The binder covers a surface of helices, strands and loops on a two-component system response regulator from Spirochaetota. Every structure and outcome here is a computational prediction, not an assay result.

Target sequence: MNNLKVLIIDDEELIRESLCDFLVDLDYTVGLSSSGEEGLHEIKTGDYDIAIIDMTLPDMNGEEFIEKAHVLNQKIKFIVHTGYTGYSPPENLIKIGITNKSVLIKPVINMQNIITLIEELVKT

Starting minibinder, 94 residues: QNDYDKQKKEVNETFEEIEKLAEELAKEIAIYKEHPDDPEAKKILRKKKRKLIFYFSQMKDFIEELLKHSDNPEEVKEIIESFRKKFKKALGLQ

The predicted pose of the binder on its target:
Amino acid sequence: MNNLKVLIIDDEELIRESLCDFLVDLDYTVGLSSSGEEGLHEIKTGDYDIAIIDMTLPDMNGEEFIEKAHVLNQKIKFIVHTGYTGYSPPENLIKIGITNKSVLIKPVINMQNIITLIEELVKT
Amino acid sequence: QNDYDKQKKEVNETFEEIEKLAEELAKEIAIYKEHPDDPEAKKILRKKKRKLIFYFSQMKDFIEELLKHSDNPEEVKEIIESFRKKFKKALGLQ
């Protein structure tokens, strides 16, 4: 029984669909977005608990997305999904509550690590 | 230089892990191919193929970041091509 709603924002269809299938199999409610603007609309109109965000979006910077999304929903938690192994959240995202523990480096081999991170984030 | 060497090590270790998973998946695919009309076997095979495609799709972004910081892009391209060949073999593609 999982009441959490997860929004996946990634322009790569195969990543979105695979993450969605994995989370739905574990009884998460999942929304999908392929762009920053679509993601912001979903956050404004939906009641999401977590956003998993690819930092390379086609229409905006991922950090810009996170800042705008936080204004729209101050309770939403973020997982930064990035291929940049040297990524460290800048100060403006740290103030929103994003830490190095919020970062999920691509590729995610053990998909259970995604669940562990979701569970840790919702408890803070 | 040190950033590239660290990233190259992480890429190689990550590819080795995905390689192990691809080999395990290839064995499972071969088993379920023996039951082409079994809907449960088809469901399991589809999920396992999607999982492998997910791993491969994530590697694109990881590799693009490595190439941005690389002084030796041909070495990175060789790693990618080796992985693509093993991935195609695991899925039964040529």

Each step mutates the template, meaning the best binder so far. Target residues are marked as such; all others are the binder's.

Problem: Does Ser57Ala make the binder stick better?

Solution: Yes, predicted binding improves, and this becomes the template. The starting design has no reliable placement, whereas Ala57, in helix 2, rests against target Leu14 and Ile15. Dropping the hydroxyl probably suits these greasy neighbours.

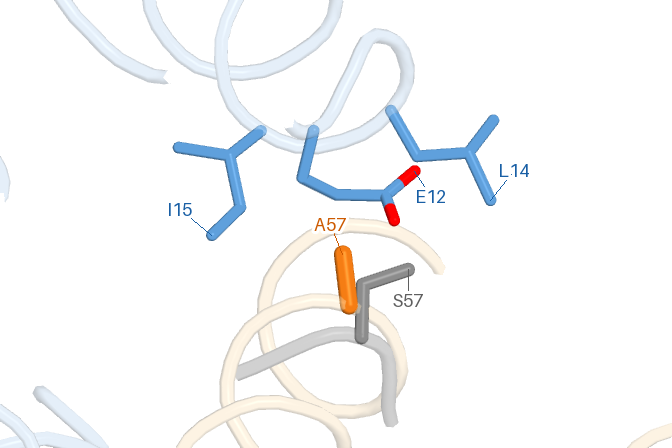
Ser57Ala beside target Glu12, Leu14 and Ile15, with the old side chain gray, the new one orange and target residues blue. Dashes in these pictures mark polar contacts in a single prediction; the text counts only contacts that most of the models share.

Problem: With Arg46His and Asp61Pro, is binding tightened or loosened?

Solution: Loosened, by the prediction, so the template stays. In helix 2, Arg46 forms salt bridges with target Asp21 and Asp25, and Asp61 with target Lys106. The variant cannot be placed confidently. Lost charge pairs or a proline-distorted helix could be responsible.

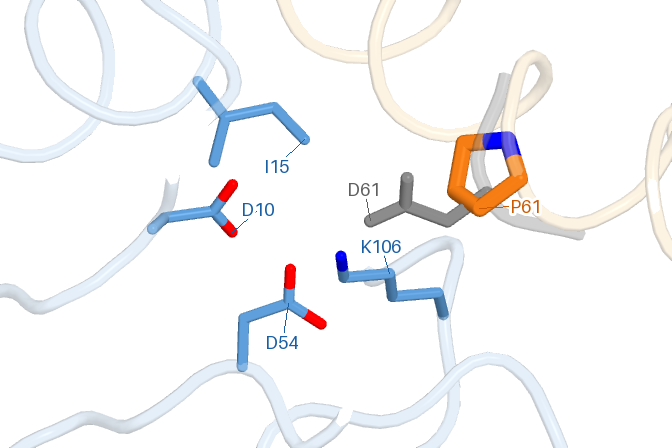
Asp61Pro near target Asp10, Asp54 and Lys106.

Problem: Is Phe54Val with Glu65Arg a neutral change?

Solution: No, it is predicted to be very detrimental and is discarded. Phe54 nestles among target Ile15, Ser18, Leu19, His81, Met111 and Ile114, while Glu65 lies against target Tyr84. No convincing complex remains. Valine may underfill the largely hydrophobic pocket, though either mutation could contribute.

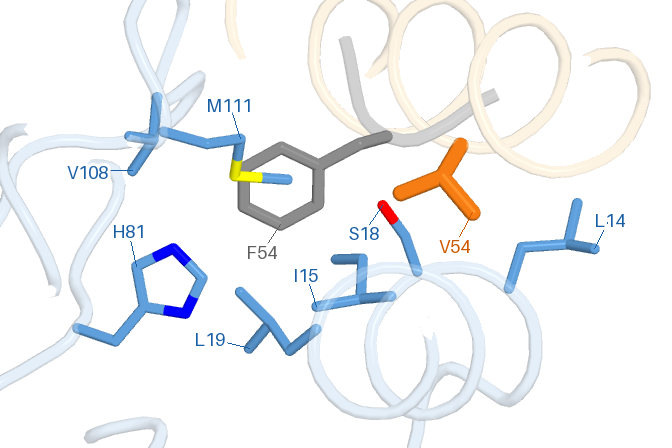
Phe54Val among target Ile15, Leu19, His81 and Met111.

Problem: True or false: with Arg46Asn, Ile53Gly, Lys60Arg and Phe62Leu, the binder no longer matches the template.

Solution: True, modelled binding is far weaker, with no dependable placement, and the template stands. Lys60 and Phe62 only graze the target, so likelier causes are losing Arg46's salt bridges or replacing Ile53, which leans on target Leu14, with helix-weakening glycine.

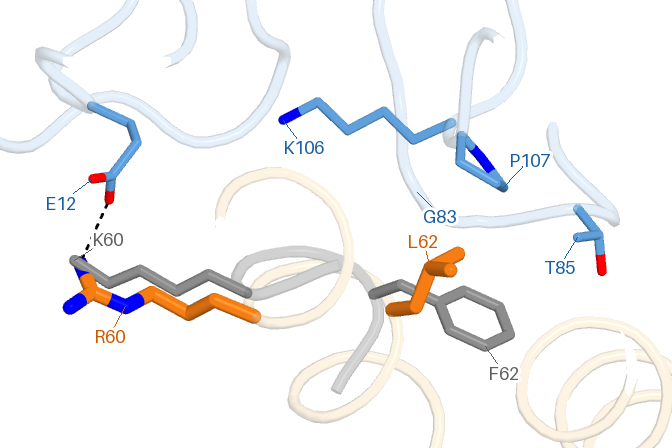
Phe62Leu and Lys60Arg near target Glu12, Gly83 and Lys106.

Problem: Is Glu10Arg better, worse or the same as the template?

Solution: Worse, as computed, so it is dropped. Glu10, in helix 1, brushes target Thr85; arginine hydrogen-bonds to the backbone of target Ile105 and Pro107. Despite further gains elsewhere, Arg50, Phe54 and Gln58 lose packing against target Phe22, Ile114 and His81 respectively, which may outweigh the new bonds.

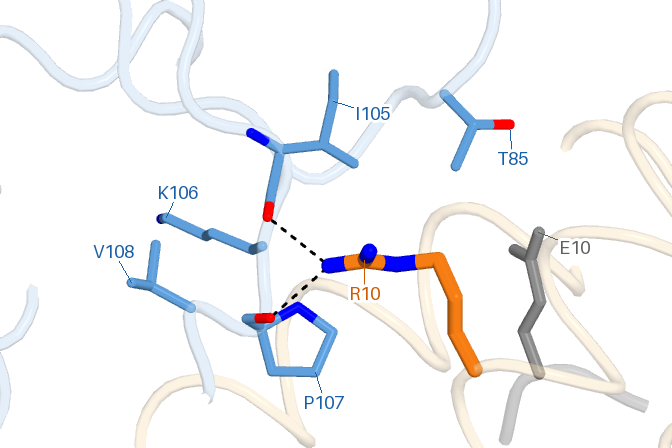
Glu10Arg beside target Thr85, Ile105 and Pro107.

Problem: Is binding enhanced by Phe54Leu?

Solution: No, predicted binding is greatly diminished, and Phe54 stays. This mutation alone leaves the binder without a clear placement. Leucine is hydrophobic too, so the pocket seems to need the ring's size or flat shape.

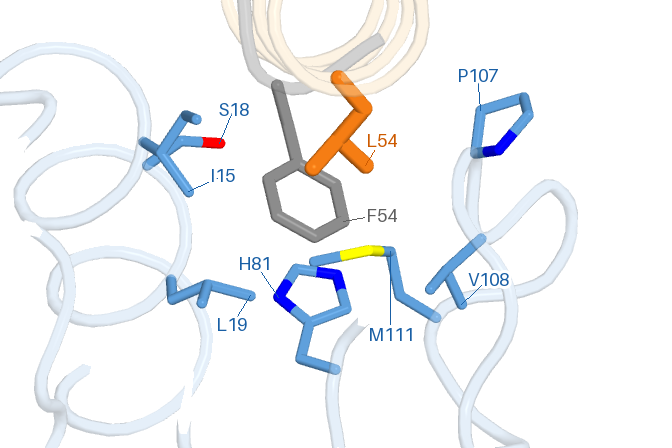
Phe54Leu among target Ile15, His81 and Met111.

Problem: Do Lys49Arg and Asp61Lys make the binder stick better?

Solution: Yes, computed binding improves, and both join the template. Asp61 pairs with target Lys106 but sits near the like-charged target Asp54. Lys61 instead bridges to target Asp11 and Asp54, which plausibly outweighs its own repulsion from that lysine. Position 49 makes no lasting contact either way, while His69 gains packing on target Tyr84.

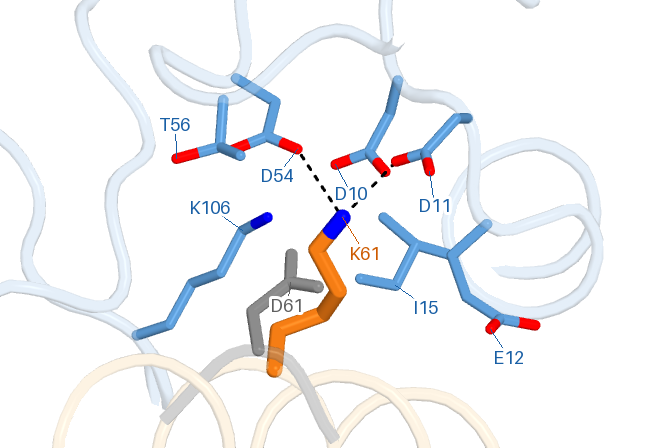
Asp61Lys near target Asp11, Asp54 and Lys106.

Problem: With Met59Leu, is binding tightened or loosened?

Solution: Loosened, by the look of the prediction, so Met59 stays. Methionine grazes target Pro107, whereas leucine makes no stable contact. Its shorter reach may matter, but so faint a contact explains little.

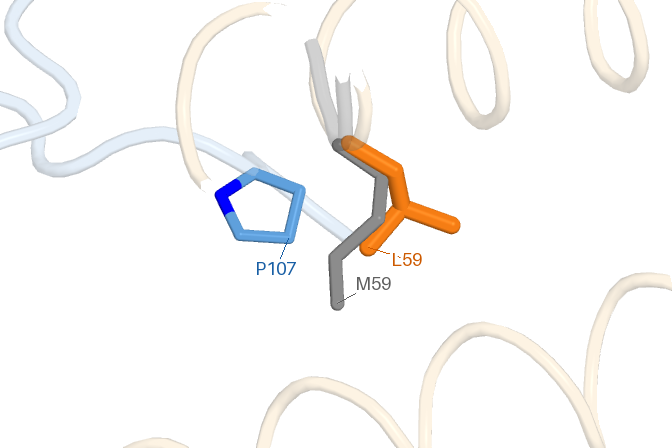
Met59Leu beside target Pro107.

Problem: Is the combination Arg50Leu, Ile53Phe, Gln58Trp and His69Ile neutral?

Solution: No, it is modelled as highly detrimental and is set aside. In the template, Arg50 bridges to target Asp21 and Asp25, Gln58 hydrogen-bonds to target His81 and the target Val108 backbone, and Ile53 and His69 touch target Leu14 and Tyr84. The variant finds no reliable fit, perhaps through crowding and lost polar bonds.

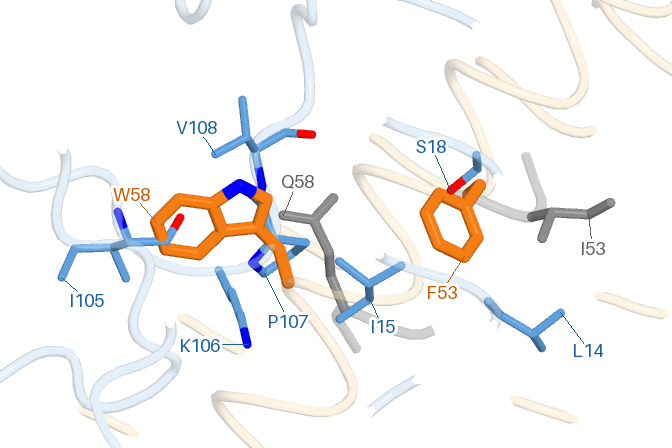
Gln58Trp and Ile53Phe, overlaid on the template's pose, near target Leu14, Ile15 and Val108.

Problem: True or false: with Phe62Ser, the binder no longer binds as well as the template.

Solution: False; it is predicted to bind about as well, and the template is unchanged. Packing against target Lys106 and Pro107 gives way to a hydrogen bond with that lysine's backbone. New contacts from Gln7 and Ile18 may offset losses at Arg50 and Phe54.

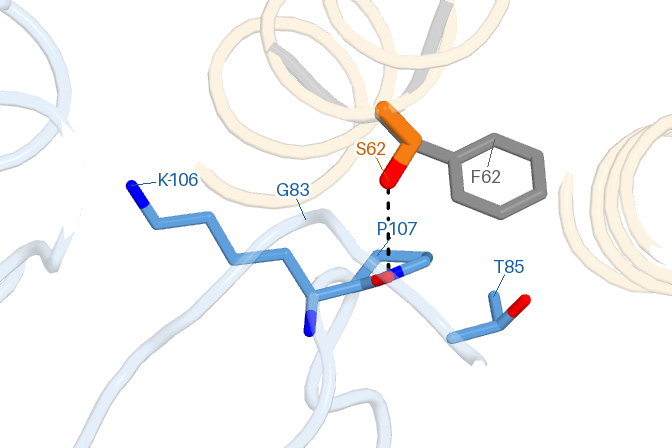
Phe62Ser beside target Lys106 and Pro107.

Problem: Is the variant with Asp3Arg, Glu13Ala, Thr14Ser and Lys51Glu better, worse or the same?

Solution: Better, in the prediction, and all are carried forward. Positions 3 and 13 make no steady contact, position 14 lets go of target Pro107, and position 51 eases off target Met111. Among other shifts, Phe54, Tyr55 and Phe56 gain packing on target Val108, Pro107 and Leu14 respectively. No single mutation can be credited.

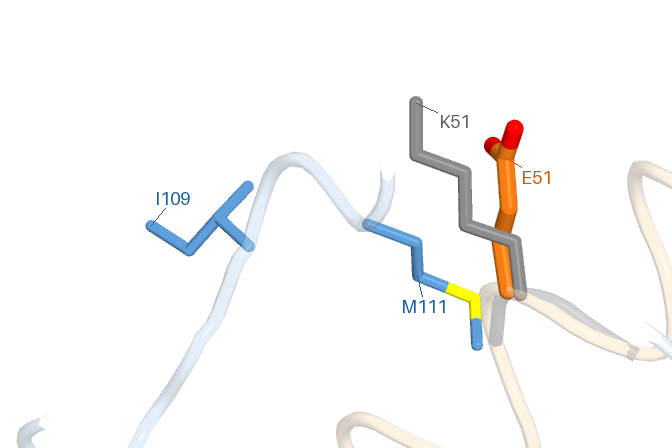
Lys51Glu near target Ile109 and Met111.

Problem: Is binding enhanced by Ala57Thr with Gln58His?

Solution: No, computed binding is sharply diminished, with no trustworthy placement, and neither is kept. Threonine, like the original serine, would put a hydroxyl by target Leu14 and Ile15. Histidine may also miss glutamine's hydrogen bonds to target His81 and Val108.

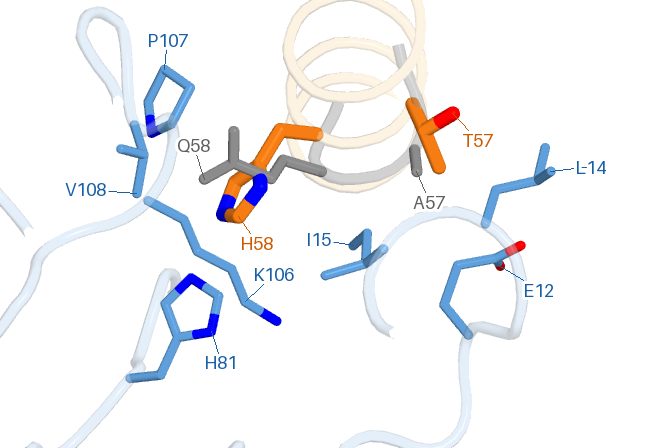
Ala57Thr and Gln58His near target Leu14, Ile15, His81 and Val108.

Problem: Does Phe54Ile make the binder stick better?

Solution: No, predicted binding is much worse, so Phe54 remains. Its ring touches target Ile15, His81, Val108 and Met111, among others, whereas isoleucine yields no convincing complex. As with valine and leucine, a smaller aliphatic group apparently cannot substitute.

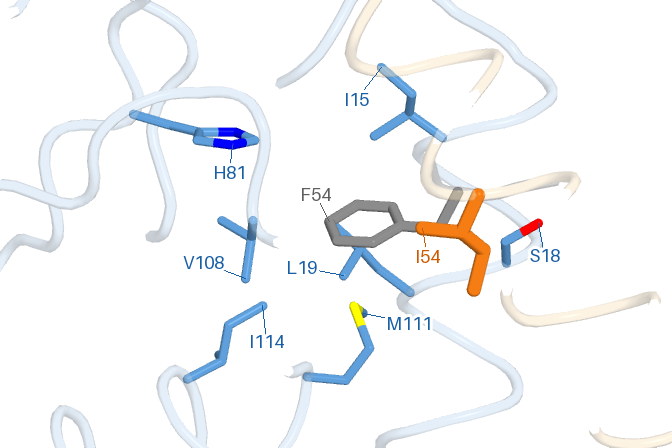
Phe54Ile among target Ile15, His81, Val108 and Met111.

Problem: With Arg46Tyr and Gln58Thr, is binding tightened or loosened?

Solution: Loosened, as modelled, and the template holds. Tyr46 hydrogen-bonds to target Asp21 but cannot form arginine's salt bridges. The shorter Thr58 keeps the backbone bond to target Val108 yet loses target His81, as does Phe54. Either mutation could account for the decline.

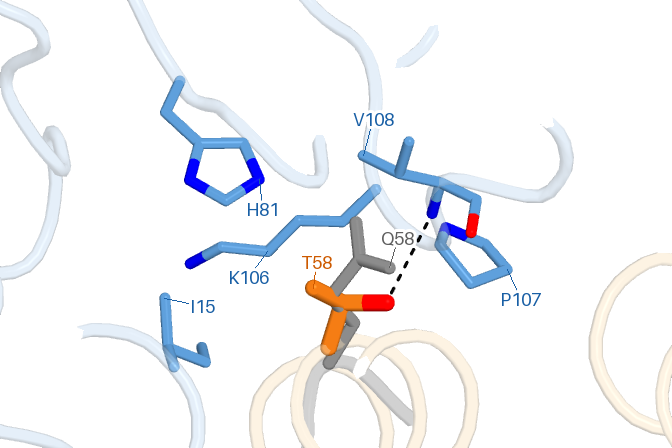
Gln58Thr near target His81, Pro107 and Val108.

Problem: Is Glu10Lys neutral as far as binding goes?

Solution: No, it is predicted to be beneficial and enters the template. Glu10 has no steady partner here, while lysine hydrogen-bonds to target Thr85 and the backbone of target Gly83 and Lys106. Arginine fares worse on an earlier template, so fit to these loops probably matters more than charge alone.

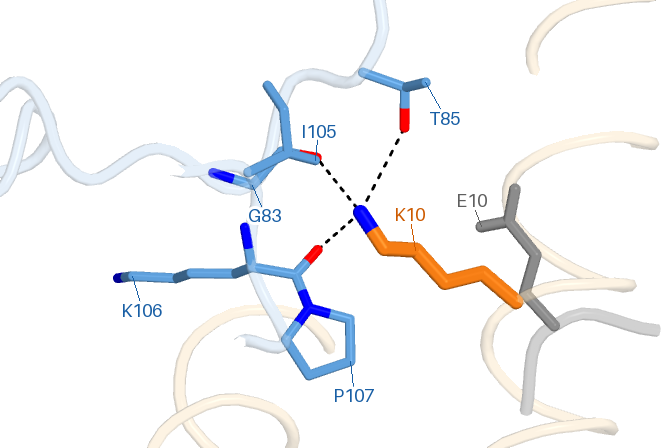
Glu10Lys beside target Gly83, Thr85 and Lys106.

Problem: True or false: with Arg46Lys, the binder falls short of the template.

Solution: False; expected binding is about equal, and Arg46 is retained. Both side chains bridge to target Asp21 and Asp25, suggesting that positive charge is what counts here.

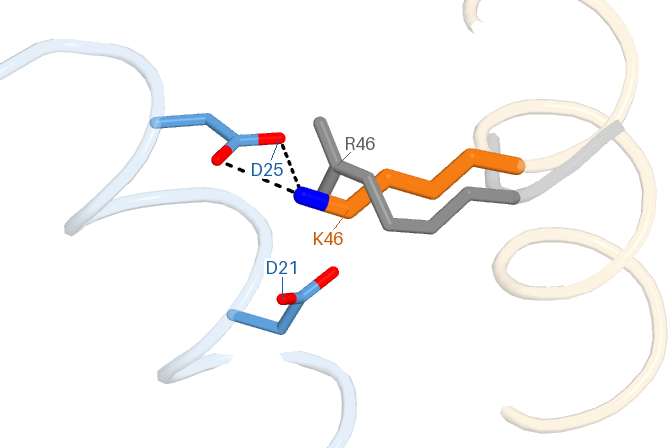
Arg46Lys opposite target Asp21 and Asp25.

Problem: Is Gln7Glu with Phe87Arg better, worse or the same?

Solution: Far worse, as computed, and both are dropped. Neither original residue holds the target steadily. Glu7 hydrogen-bonds to target Thr85, and Arg87, in helix 3, grazes target Leu14 while Phe56 loses its packing there. Charge beside that hydrophobic residue may hurt, but the contacts hardly explain so large a fall.

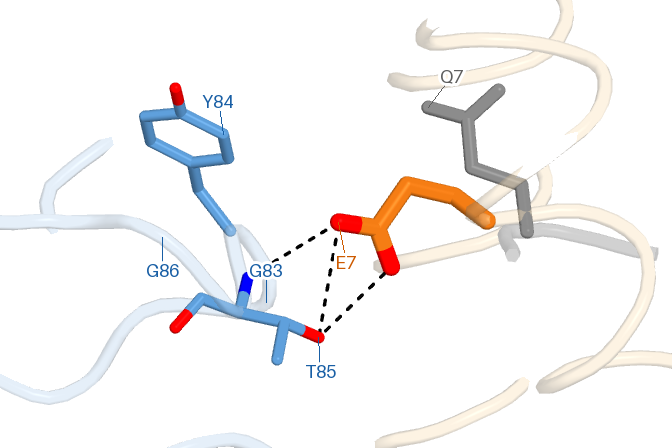
Gln7Glu near target Tyr84 and Thr85.

Problem: Is binding enhanced by Glu17Pro?

Solution: No, modelled binding is diminished, and Glu17 stays. Both residues rest on target Ile109, so contacts give no explanation. Proline, lacking a backbone amide hydrogen, may unsettle helix 1.

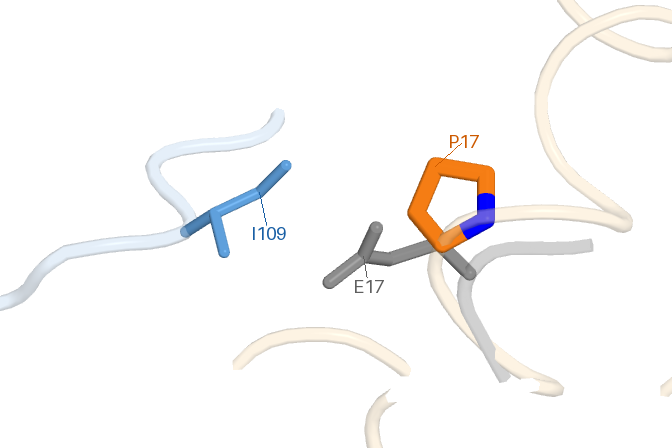
Glu17Pro beside target Ile109.

Problem: Do Ile79Asp and Phe83Leu make the binder stick better?

Solution: Yes, predicted binding improves, and both are kept. These helix 3 positions make no lasting target contact before or after, so any effect is presumably indirect.

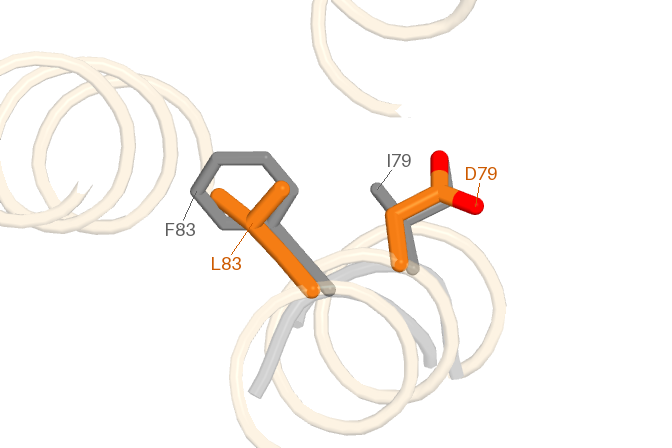
Ile79Asp and Phe83Leu, with no target residue close enough to draw.

The best design overall carries Asp3Arg, Glu10Lys, Glu13Ala, Thr14Ser, Lys49Arg, Lys51Glu, Ser57Ala, Asp61Lys, Ile79Asp and Phe83Leu. It is predicted to bind far better than the start, with a confidently modelled interface.

Final sequence: QNRYDKQKKKVNASFEEIEKLAEELAKEIAIYKEHPDDPEAKKILRKKRRELIFYFAQMKKFIEELLKHSDNPEEVKEDIESLRKKFKKALGLQ

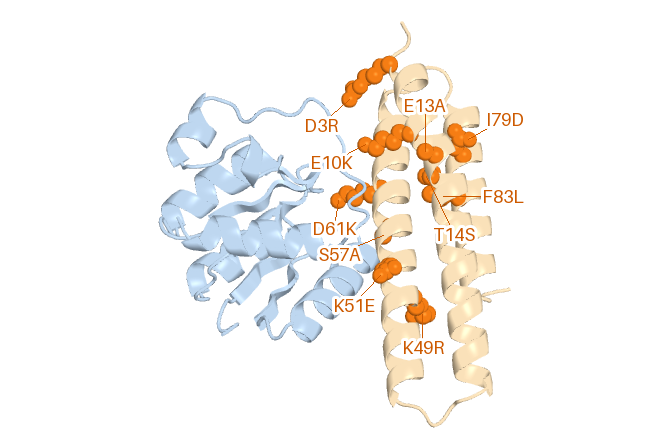
The final complex, with the target pale blue, the binder pale orange and side chains that differ from the start as orange spheres.

The predictions favor an interface carried by helix 2. At its centre, aromatic Phe54 fills the pocket around target Ile15, His81 and Met111, and small, nonpolar Ala57 sits against target Leu14 and Ile15. Gln58 supplies hydrogen bonds to target His81 and the target Val108 backbone. Around them, Ile53 and Phe56 cover target Leu14, while Tyr55 and Met59 meet target Pro107.

They also favor positive side chains opposite the target's acids: Arg50 and either arginine or lysine at 46 for target Asp21 and Asp25, and Lys61 for target Asp10, Asp11 and Asp54. From helix 1, Lys10 reaches the target's loop backbone, while position 62 accepts phenylalanine or serine.

The predictions argue against smaller aliphatic residues at 54, serine at 57, leucine at 59 and proline within the contacting helices. Threonine at 57, replacing Gln58 and removing the charge at 46 or 50 also look unfavorable, though those changes are seen only alongside other mutations.